# Editing a minibinder against an Aliiroseovarius globin

The target is a globin from Aliiroseovarius.

Target sequence: MDHLTRAQCLHSLDLLVGQEDAFAHAFFPLLFARAPELRVLFGDNIDDPTQQVRVLYRMMMAFAGNDVTLIAGLRLIGFRLAMRGLGADQAELMANTLIGTLKRQLGNSWQSDFAFAWRIEKEDALDAMALGADLMAA

Starting binder sequence: MEELESSDEYDSLLKTFLKEVVEDVKEELREDDPGISDDVIDEIVEEVIDYLFELSDFFDFFFN

Every structure and every effect on binding described here is a computer prediction, not a measurement.

## 1. Positions 29, 49 and 61

The starting binder, our first reference, cannot be placed reliably on the target, so what does Leu29→Val + Ile49→Val + Phe61→Tyr do? The candidate is predicted to be neutral. None of the new side chains keeps a steady contact with the target, and the edits are set aside.

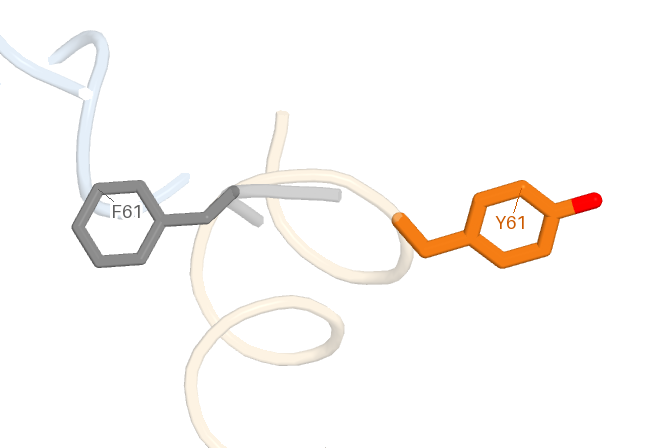
Phe61→Tyr, with the old binder overlaid on the new pose, the old side chain gray and the new one orange; target residues, blue in close-ups, are too distant to appear here. Throughout, dashed lines are the polar contacts of just the one model drawn; the description keeps to bonds found in a majority of the models.

## 2. Positions 10, 17 and 58

With no contacts yet to go on, what follows from Tyr10→Phe + Phe17→Val in the binder's first helix, together with Phe58→Gln in its second? Computed binding goes down, and the reference stays. The pose remains uncertain, so contacts cannot show whether losing two aromatic rings is the cause.

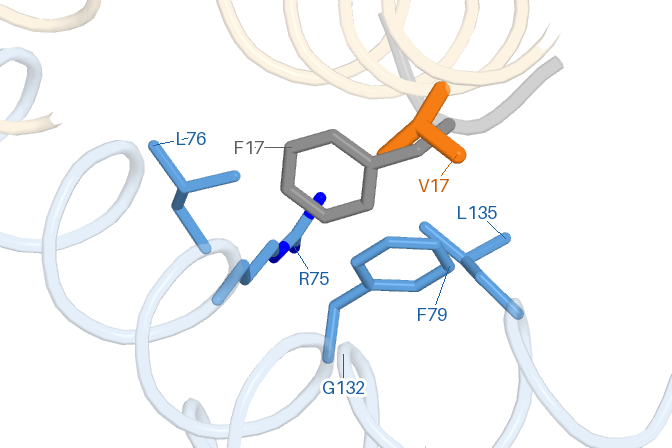
Phe17→Val near target Arg75, Leu76, Phe79 and Leu135.

## 3. Positions 25 and 52

How does the still unplaced binder respond to Val25→Met + Leu52→Met, which puts a flexible, unbranched side chain in each helix? It is predicted to bind more weakly, and both edits are dropped. Again there is no dependable pose from which to read a reason.

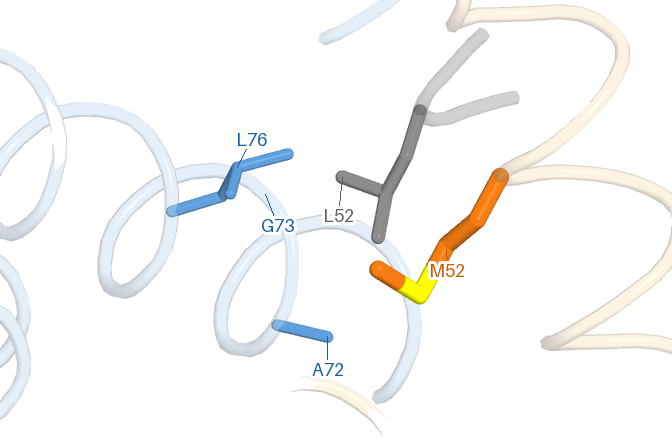
Leu52→Met beside target Ala72, Gly73 and Leu76.

## 4. Positions 5 and 61

What about Glu5→Tyr + Phe61→Tyr, at a loop position and a second-helix position that have no established contacts? The modelled interface improves, and this candidate becomes the reference. Binder Tyr5 rests against target Met136, while Tyr61 has no consistent partner. An aromatic ring plausibly suits methionine better than a carboxylate does, although neither edit is tested alone.

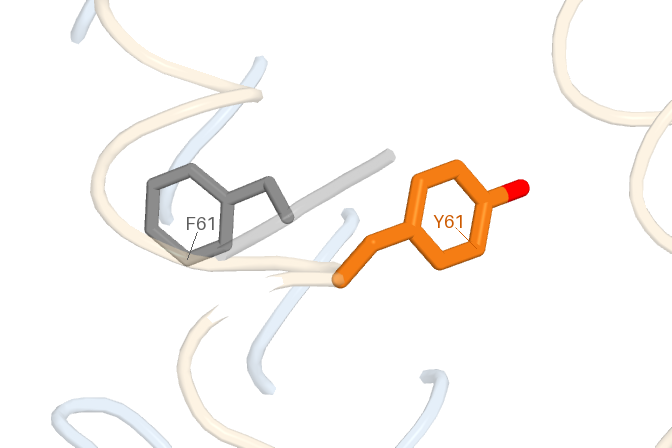
Phe61→Tyr, with the old binder overlaid on the new pose and no target residue near enough to draw.

## 5. Positions 20, 48 and 63

Binder Glu20 grazes target Arg75 and Leu135, binder Val48 sits against target Thr69, and binder Phe63 has no regular contact. What does Glu20→Val + Val48→Ala + Phe63→Ala do?

Computed binding falls sharply, and the edits are discarded. The binder no longer has a reliable pose. Trimming the side chain that meets Thr69 may contribute, but the three effects cannot be separated.

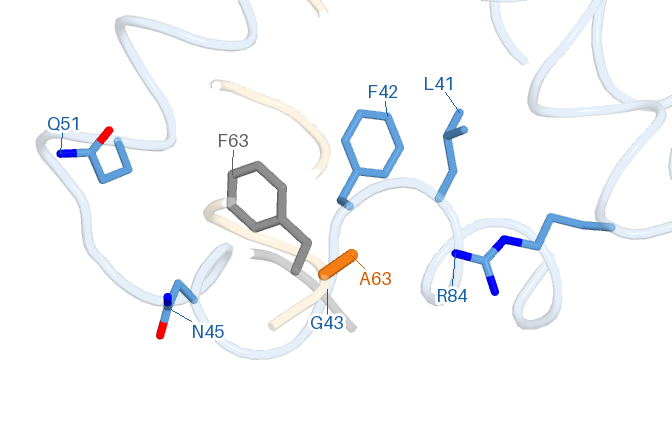
Phe63→Ala with target residues including Phe42, Asn45, Gln51 and Arg84.

## 6. Positions 14, 17 and 29

In the binder's first helix, Leu14 touches target Phe79, Phe17 nestles among target Arg75, Leu76, Phe79 and Leu135, and Leu29 just reaches target Val68. How does Leu14→Met + Phe17→Leu + Leu29→Glu fare?

It is predicted to weaken binding and is not kept. Met14 reaches both Leu76 and Phe79, and Glu29 still brushes Val68. However, Leu17 misses Arg75, and binder Glu28 loses Val68. The broad ring at position 17 may cover this patch better than leucine can.

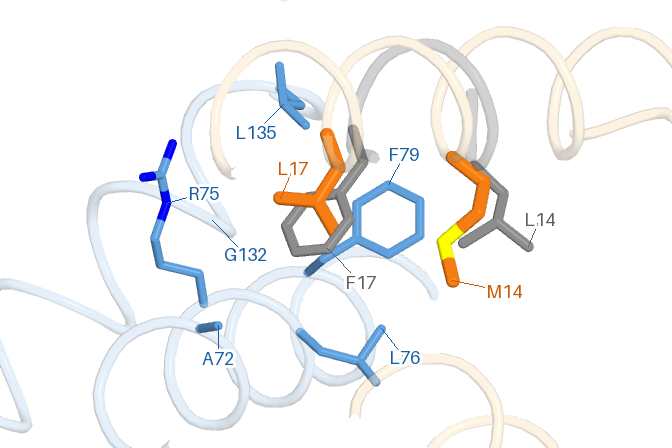
Phe17→Leu + Leu14→Met near target Arg75, Leu76, Phe79 and Leu135.

## 7. Position 64

The binder's terminal Asn64 makes no lasting contact, so does Asn64→Phe change anything? Computed binding stays about level, and the reference stands. Phe64 finds no partner either, suggesting that a hydrophobic side chain adds little without a surface to lie against.

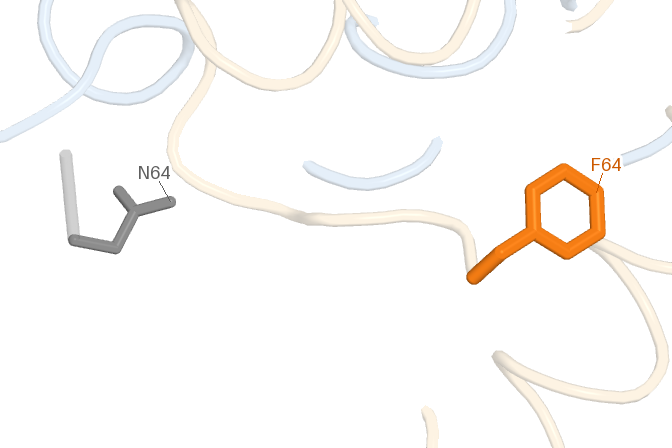
Asn64→Phe, with the old binder overlaid on the new pose and no target residue within drawing range.

## 8. Positions 20 and 48

Binder Glu20 lightly touches target Arg75 and Leu135, and binder Val48 meets target Thr69. What comes of Glu20→Asp + Val48→Thr?

The pair is predicted to be neutral and is left behind. Thr48, shaped like valine but bearing a hydroxyl, keeps the packing and adds a hydrogen bond to Thr69. Asp20 grazes only Leu135, and binder Phe58 loses its contact with target Arg58. The gains and losses may cancel.

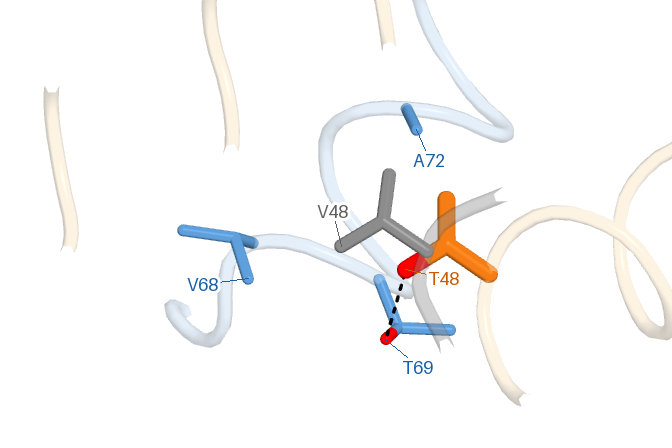
Val48→Thr beside target Val68, Thr69 and Ala72.

## 9. Position 13

Leu13, in the binder's first helix, lies against target Phe79 and Met136. What is the effect of Leu13→Val?

This edit is predicted to be strongly deleterious, so leucine stays. No trustworthy pose remains. Valine is also hydrophobic, but it is shorter and branches next to the backbone, so it probably reaches the target less well and may support the helix poorly.

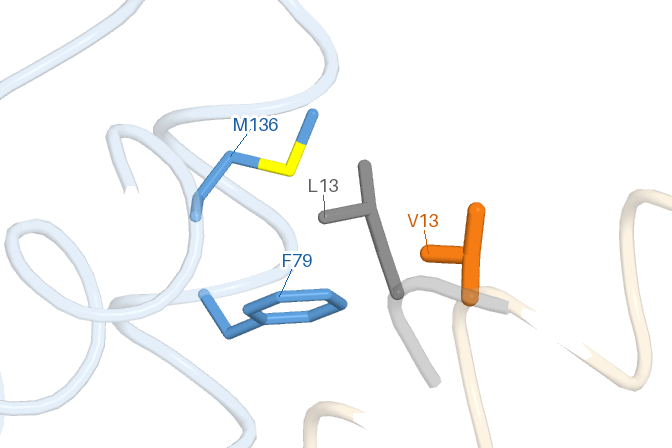
Leu13→Val with target Phe79 and Met136.

## 10. Position 56

Ser56, in the binder's second helix, forms a hydrogen bond with target Arg80. What happens with Ser56→Asn?

The candidate is predicted to bind much more tightly and becomes the reference. Asn56 also bonds to Arg80, and binder Tyr5 gains a contact with target Met83. The longer amide may meet the arginine at a more comfortable distance and let the binder settle, though these modest contact changes do not fully explain so large an effect.

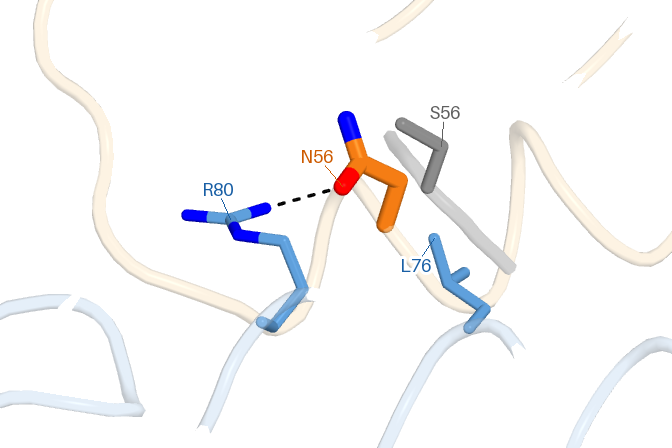
Ser56→Asn next to target Leu76 and Arg80.

## 11. Positions 13 and 24

Binder Leu13 contacts target Phe79 and Met136, while binder Asp24 forms a salt bridge with target Arg75. Where does Leu13→Gln + Asp24→Ser lead?

The modelled interface deteriorates, and the reference is unchanged. Gln13 retains both neighbors, and Ser24 forms a hydrogen bond to Arg75. Elsewhere, binder Thr16 and Tyr51 lose target Leu135 and Ala62, respectively. The cost could come from giving up a charge pair, from placing a polar amide on a greasy patch, or from both.

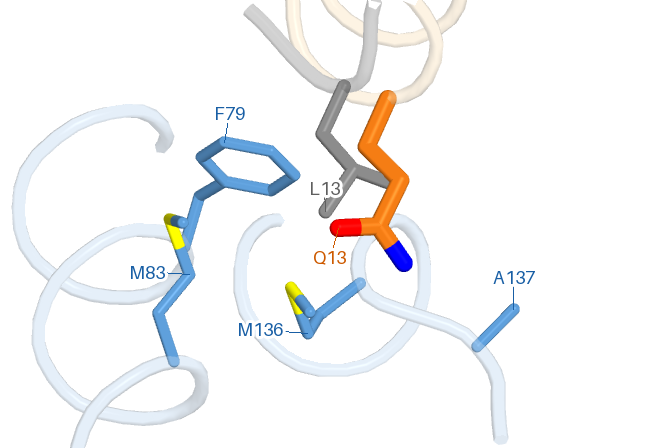
Leu13→Gln with target Phe79, Met83, Met136 and Ala137.

## 12. Positions 51, 52 and 61

Along the binder's second helix, Tyr51 spans target Arg58, Ala62, Thr69 and Gly73, Leu52 covers target Ala72 and Leu76, and Tyr61 skims target Asn45 and Gln51. What does Tyr51→Ala + Leu52→Gln + Tyr61→His bring?

Computed binding drops steeply, and the candidate is rejected. Its placement becomes uncertain. Small residues such as alanine and glycine leave room on the target helix for bulky partners, so removing a ring and making its neighbor polar probably undoes that fit.

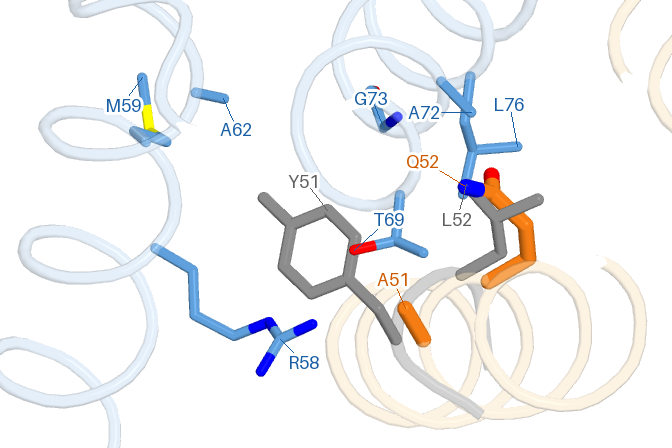
Leu52→Gln + Tyr51→Ala facing target residues including Arg58, Thr69, Ala72, Gly73 and Leu76.

## 13. Positions 20, 62 and 63

Binder Glu20 still grazes target Arg75 and Leu135, binder Phe62 leans on target Arg84, and binder Phe63 lacks a steady partner. How does Glu20→His + Phe62→Leu + Phe63→Leu turn out?

The combination is predicted to strengthen binding, and all three edits are carried forward. Leu62 tucks against target Phe42, Gln51 and Val55, with a backbone hydrogen bond to target Asn45. Leu63 also meets Phe42, while His20 only brushes Leu135.

Other contacts shift too. Binder Leu13, Leu14 and Tyr51 gain target Met83, Phe79 and Leu70, respectively, while binder Val21, Glu28 and Tyr51 lose target Ala72, Val68 and Arg58. The leucines may let the helix end fit around Phe42, but no single edit can take the credit.

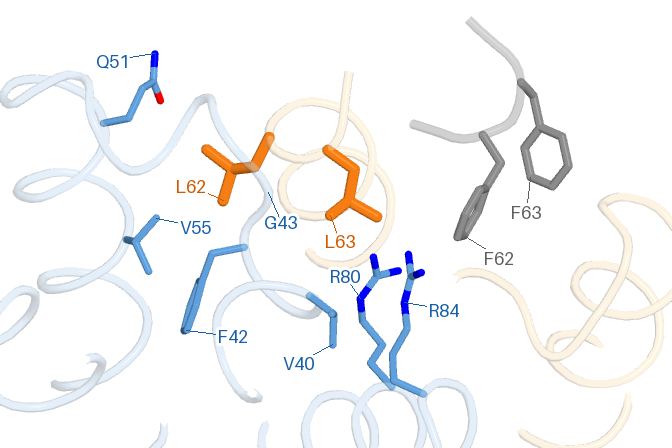
Phe62→Leu + Phe63→Leu, with the old binder overlaid on the new pose, near target Phe42, Gln51, Val55 and Arg84.

## 14. Positions 1, 12 and 14

Binder Met1 has a glancing contact with target Arg84, binder Ser12 has no stable contact, and binder Leu14 rests on target Phe79. What results from Met1→Ser + Ser12→Glu + Leu14→Phe?

Computed binding goes up, making this the new reference. Phe14 touches target Leu76 as well as Phe79, whereas Ser1 and Glu12 hold no steady contacts. The wider ring is a plausible reason, although the other edits could act indirectly.

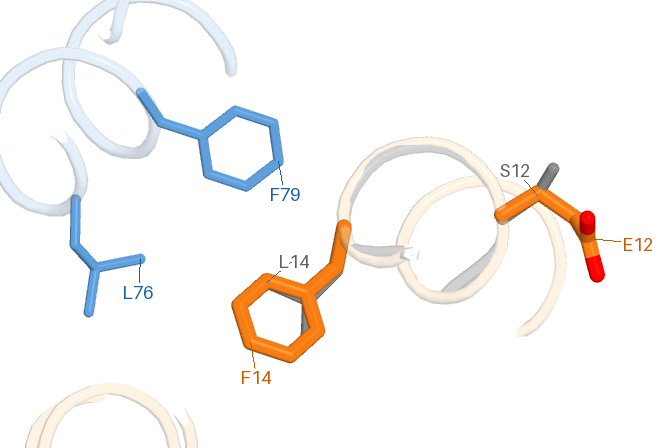
Leu14→Phe + Ser12→Glu, shown with target Leu76 and Phe79.

## 15. Positions 10 and 54

Binder Tyr10 lies across target Phe79 and Met83 and forms a hydrogen bond to target Arg80, while binder Glu54 makes a salt bridge with target Arg58. Does Tyr10→His + Glu54→Asp shift the balance?

The candidate is predicted to bind about as tightly, so the reference stays. His10 keeps only Met83, and Asp54 preserves the salt bridge. Binder Asp24 loses its packing against target Arg75, and binder Tyr61 its backbone bond to target Asn45. New contacts may compensate: binder Glu3 forms a salt bridge with target Arg84, and binder His20 settles against target Leu135.

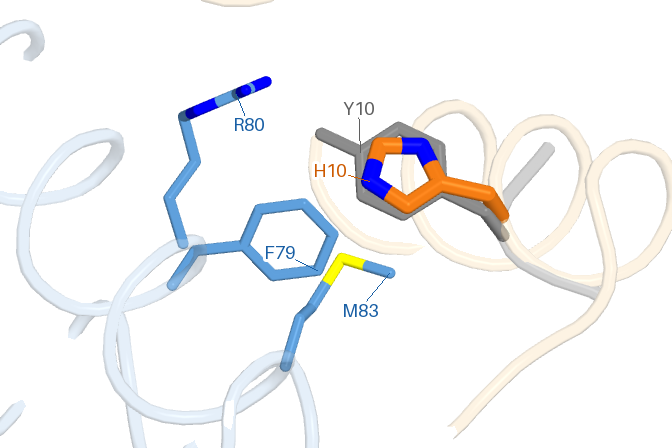
Tyr10→His with target Phe79, Arg80 and Met83.

## 16. Position 5

With the binder's loop residue Tyr5 resting on target Met83, what does Tyr5→Met do? The modelled interface is about as good as before, and tyrosine is retained. Met5 touches the same residue, suggesting that this spot accepts a sizeable nonpolar surface with or without a ring.

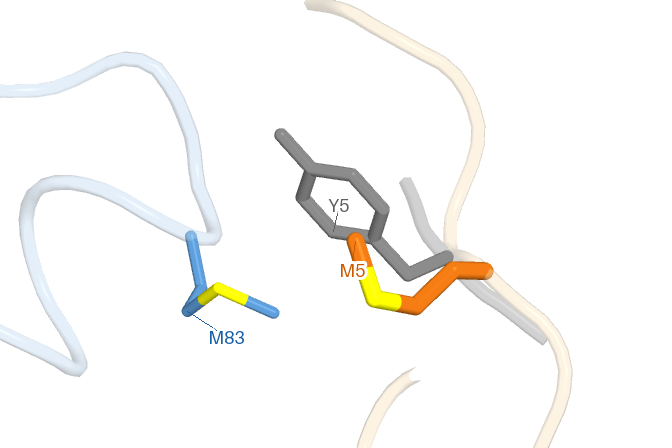
Tyr5→Met beside target Met83.

## 17. Positions 13 and 52

Binder Leu13 now contacts target Phe79 and Met83, and binder Leu52 sits over target Ala72 and Leu76. How does the design take Leu13→Asn + Leu52→Phe?

It is predicted to bind far more weakly, and both leucines stay. The candidate has no well-defined pose. Short, polar asparagine probably suits the Phe79 patch poorly, in line with the earlier edits at position 13, and phenylalanine may crowd the space at position 52.

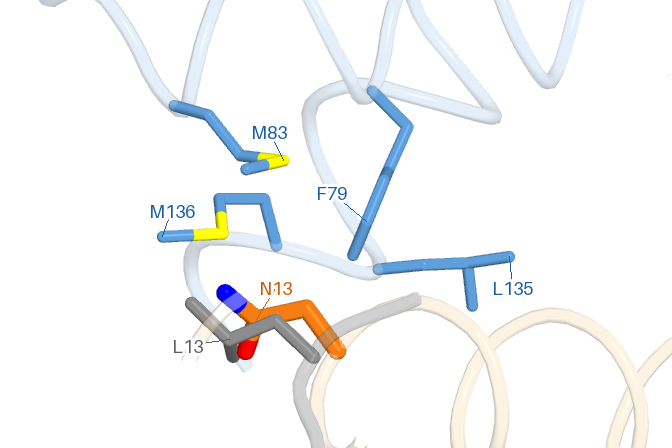
Leu13→Asn near target Phe79, Met83, Leu135 and Met136.

## 18. Positions 24, 62 and 63

Binder Asp24 both touches and forms a salt bridge with target Arg75. Binder Leu62 engages target Phe42, Asn45, Gln51 and Val55, and binder Leu63 shares Phe42. What follows from Asp24→Glu + Leu62→Phe + Leu63→Phe?

The modelled interface deteriorates markedly, and the edits are dropped. Glu24 keeps the salt bridge, but Phe62 meets only target Asp44 and Phe63 has no steady partner. Binder Tyr10 and Phe14 lose target Phe79, and Tyr10 also loses its bond to target Arg80, although binder His20 and Phe59 gain target Leu135 and Leu41, respectively. The rings may be too bulky for the site the leucines occupy.

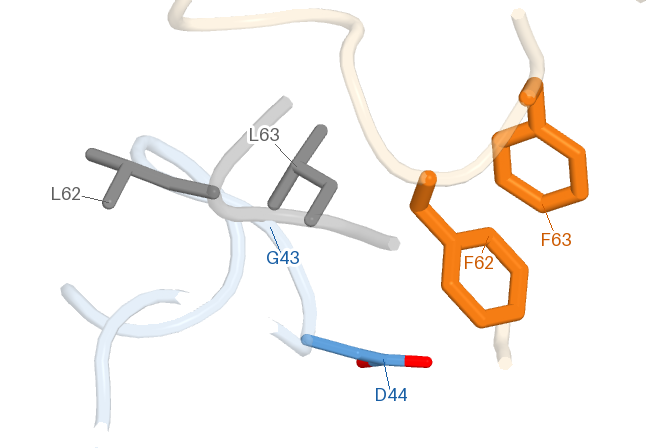
Leu62→Phe + Leu63→Phe, with the old binder overlaid on the new pose, beside target Gly43 and Asp44.

## 19. Positions 52 and 62

Given that binder Leu52 covers target Ala72 and Leu76, and binder Leu62 fits among target Phe42, Gln51 and Val55, what does Leu52→Glu + Leu62→Val do?

The pair is predicted to be highly deleterious, and the reference holds. Glu52 only skims target Ala72, Gly73 and Leu76, and Val62 makes no lasting contact. Binder His20 and Phe59 again gain target Leu135 and Leu41, but binder Tyr10 and Leu13 lose target Phe79, and Leu13 also loses target Met83. A charge on a nonpolar surface and a shortened side chain at position 62 are both likely liabilities.

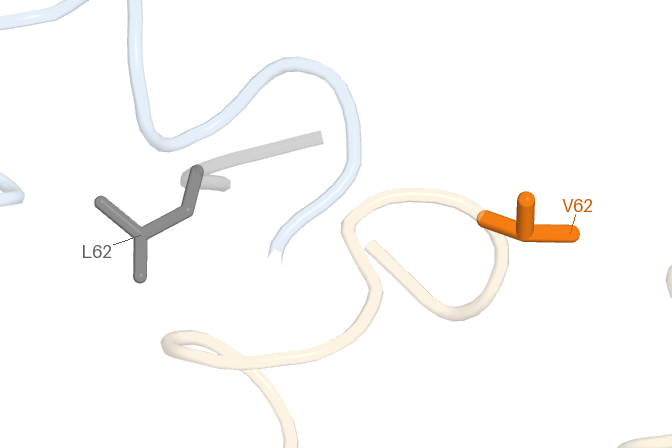
Leu62→Val, with the old binder overlaid on the new pose and no target residue close enough to show.

## What the predictions favor

The best design is candidate 14, which is predicted to bind far more tightly than the start and has a confidently modelled interface. It carries Met1→Ser + Glu5→Tyr + Ser12→Glu + Leu14→Phe + Glu20→His + Ser56→Asn + Phe61→Tyr + Phe62→Leu + Phe63→Leu.

Its sequence is: SEELYSSDEYDELFKTFLKHVVEDVKEELREDDPGISDDVIDEIVEEVIDYLFELNDFFDYLLN

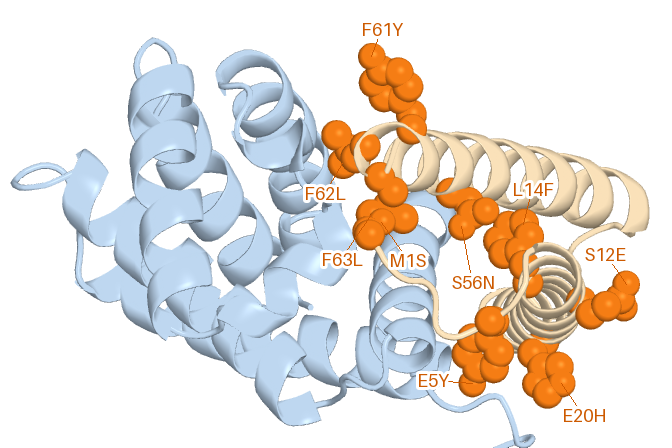
The whole final complex, with the target pale blue, the binder pale orange and side chains that differ from the start as orange spheres.

The predictions favor two helices that present a broad hydrophobic face. On the binder's first helix, Leu13, Phe14 and Phe17 cover the patch formed by target Leu76, Phe79 and Met83, with tyrosine or methionine serving at loop position 5. On its second, Tyr51, Leu52 and Leu55 lie over the target stretch from Thr69 to Leu76, while binder Phe58, Phe59, Leu62 and Leu63 extend the interface toward target Val55 and Phe42.

Around that face, they favor polar partners for the target's arginines: binder Asp24 for Arg75, an acid at position 54 for Arg58, and Asn56 and Asp60 for Arg80. Asn56 and Leu13 have the clearest support from single edits, while most other preferences rest on combined edits or contacts alone.

The predictions argue against short or polar side chains at binder position 13, any of the tested replacements for Leu52, smaller residues at 17, 51 or 62, loss of the charge at 24, and a pair of phenylalanines at 62 and 63.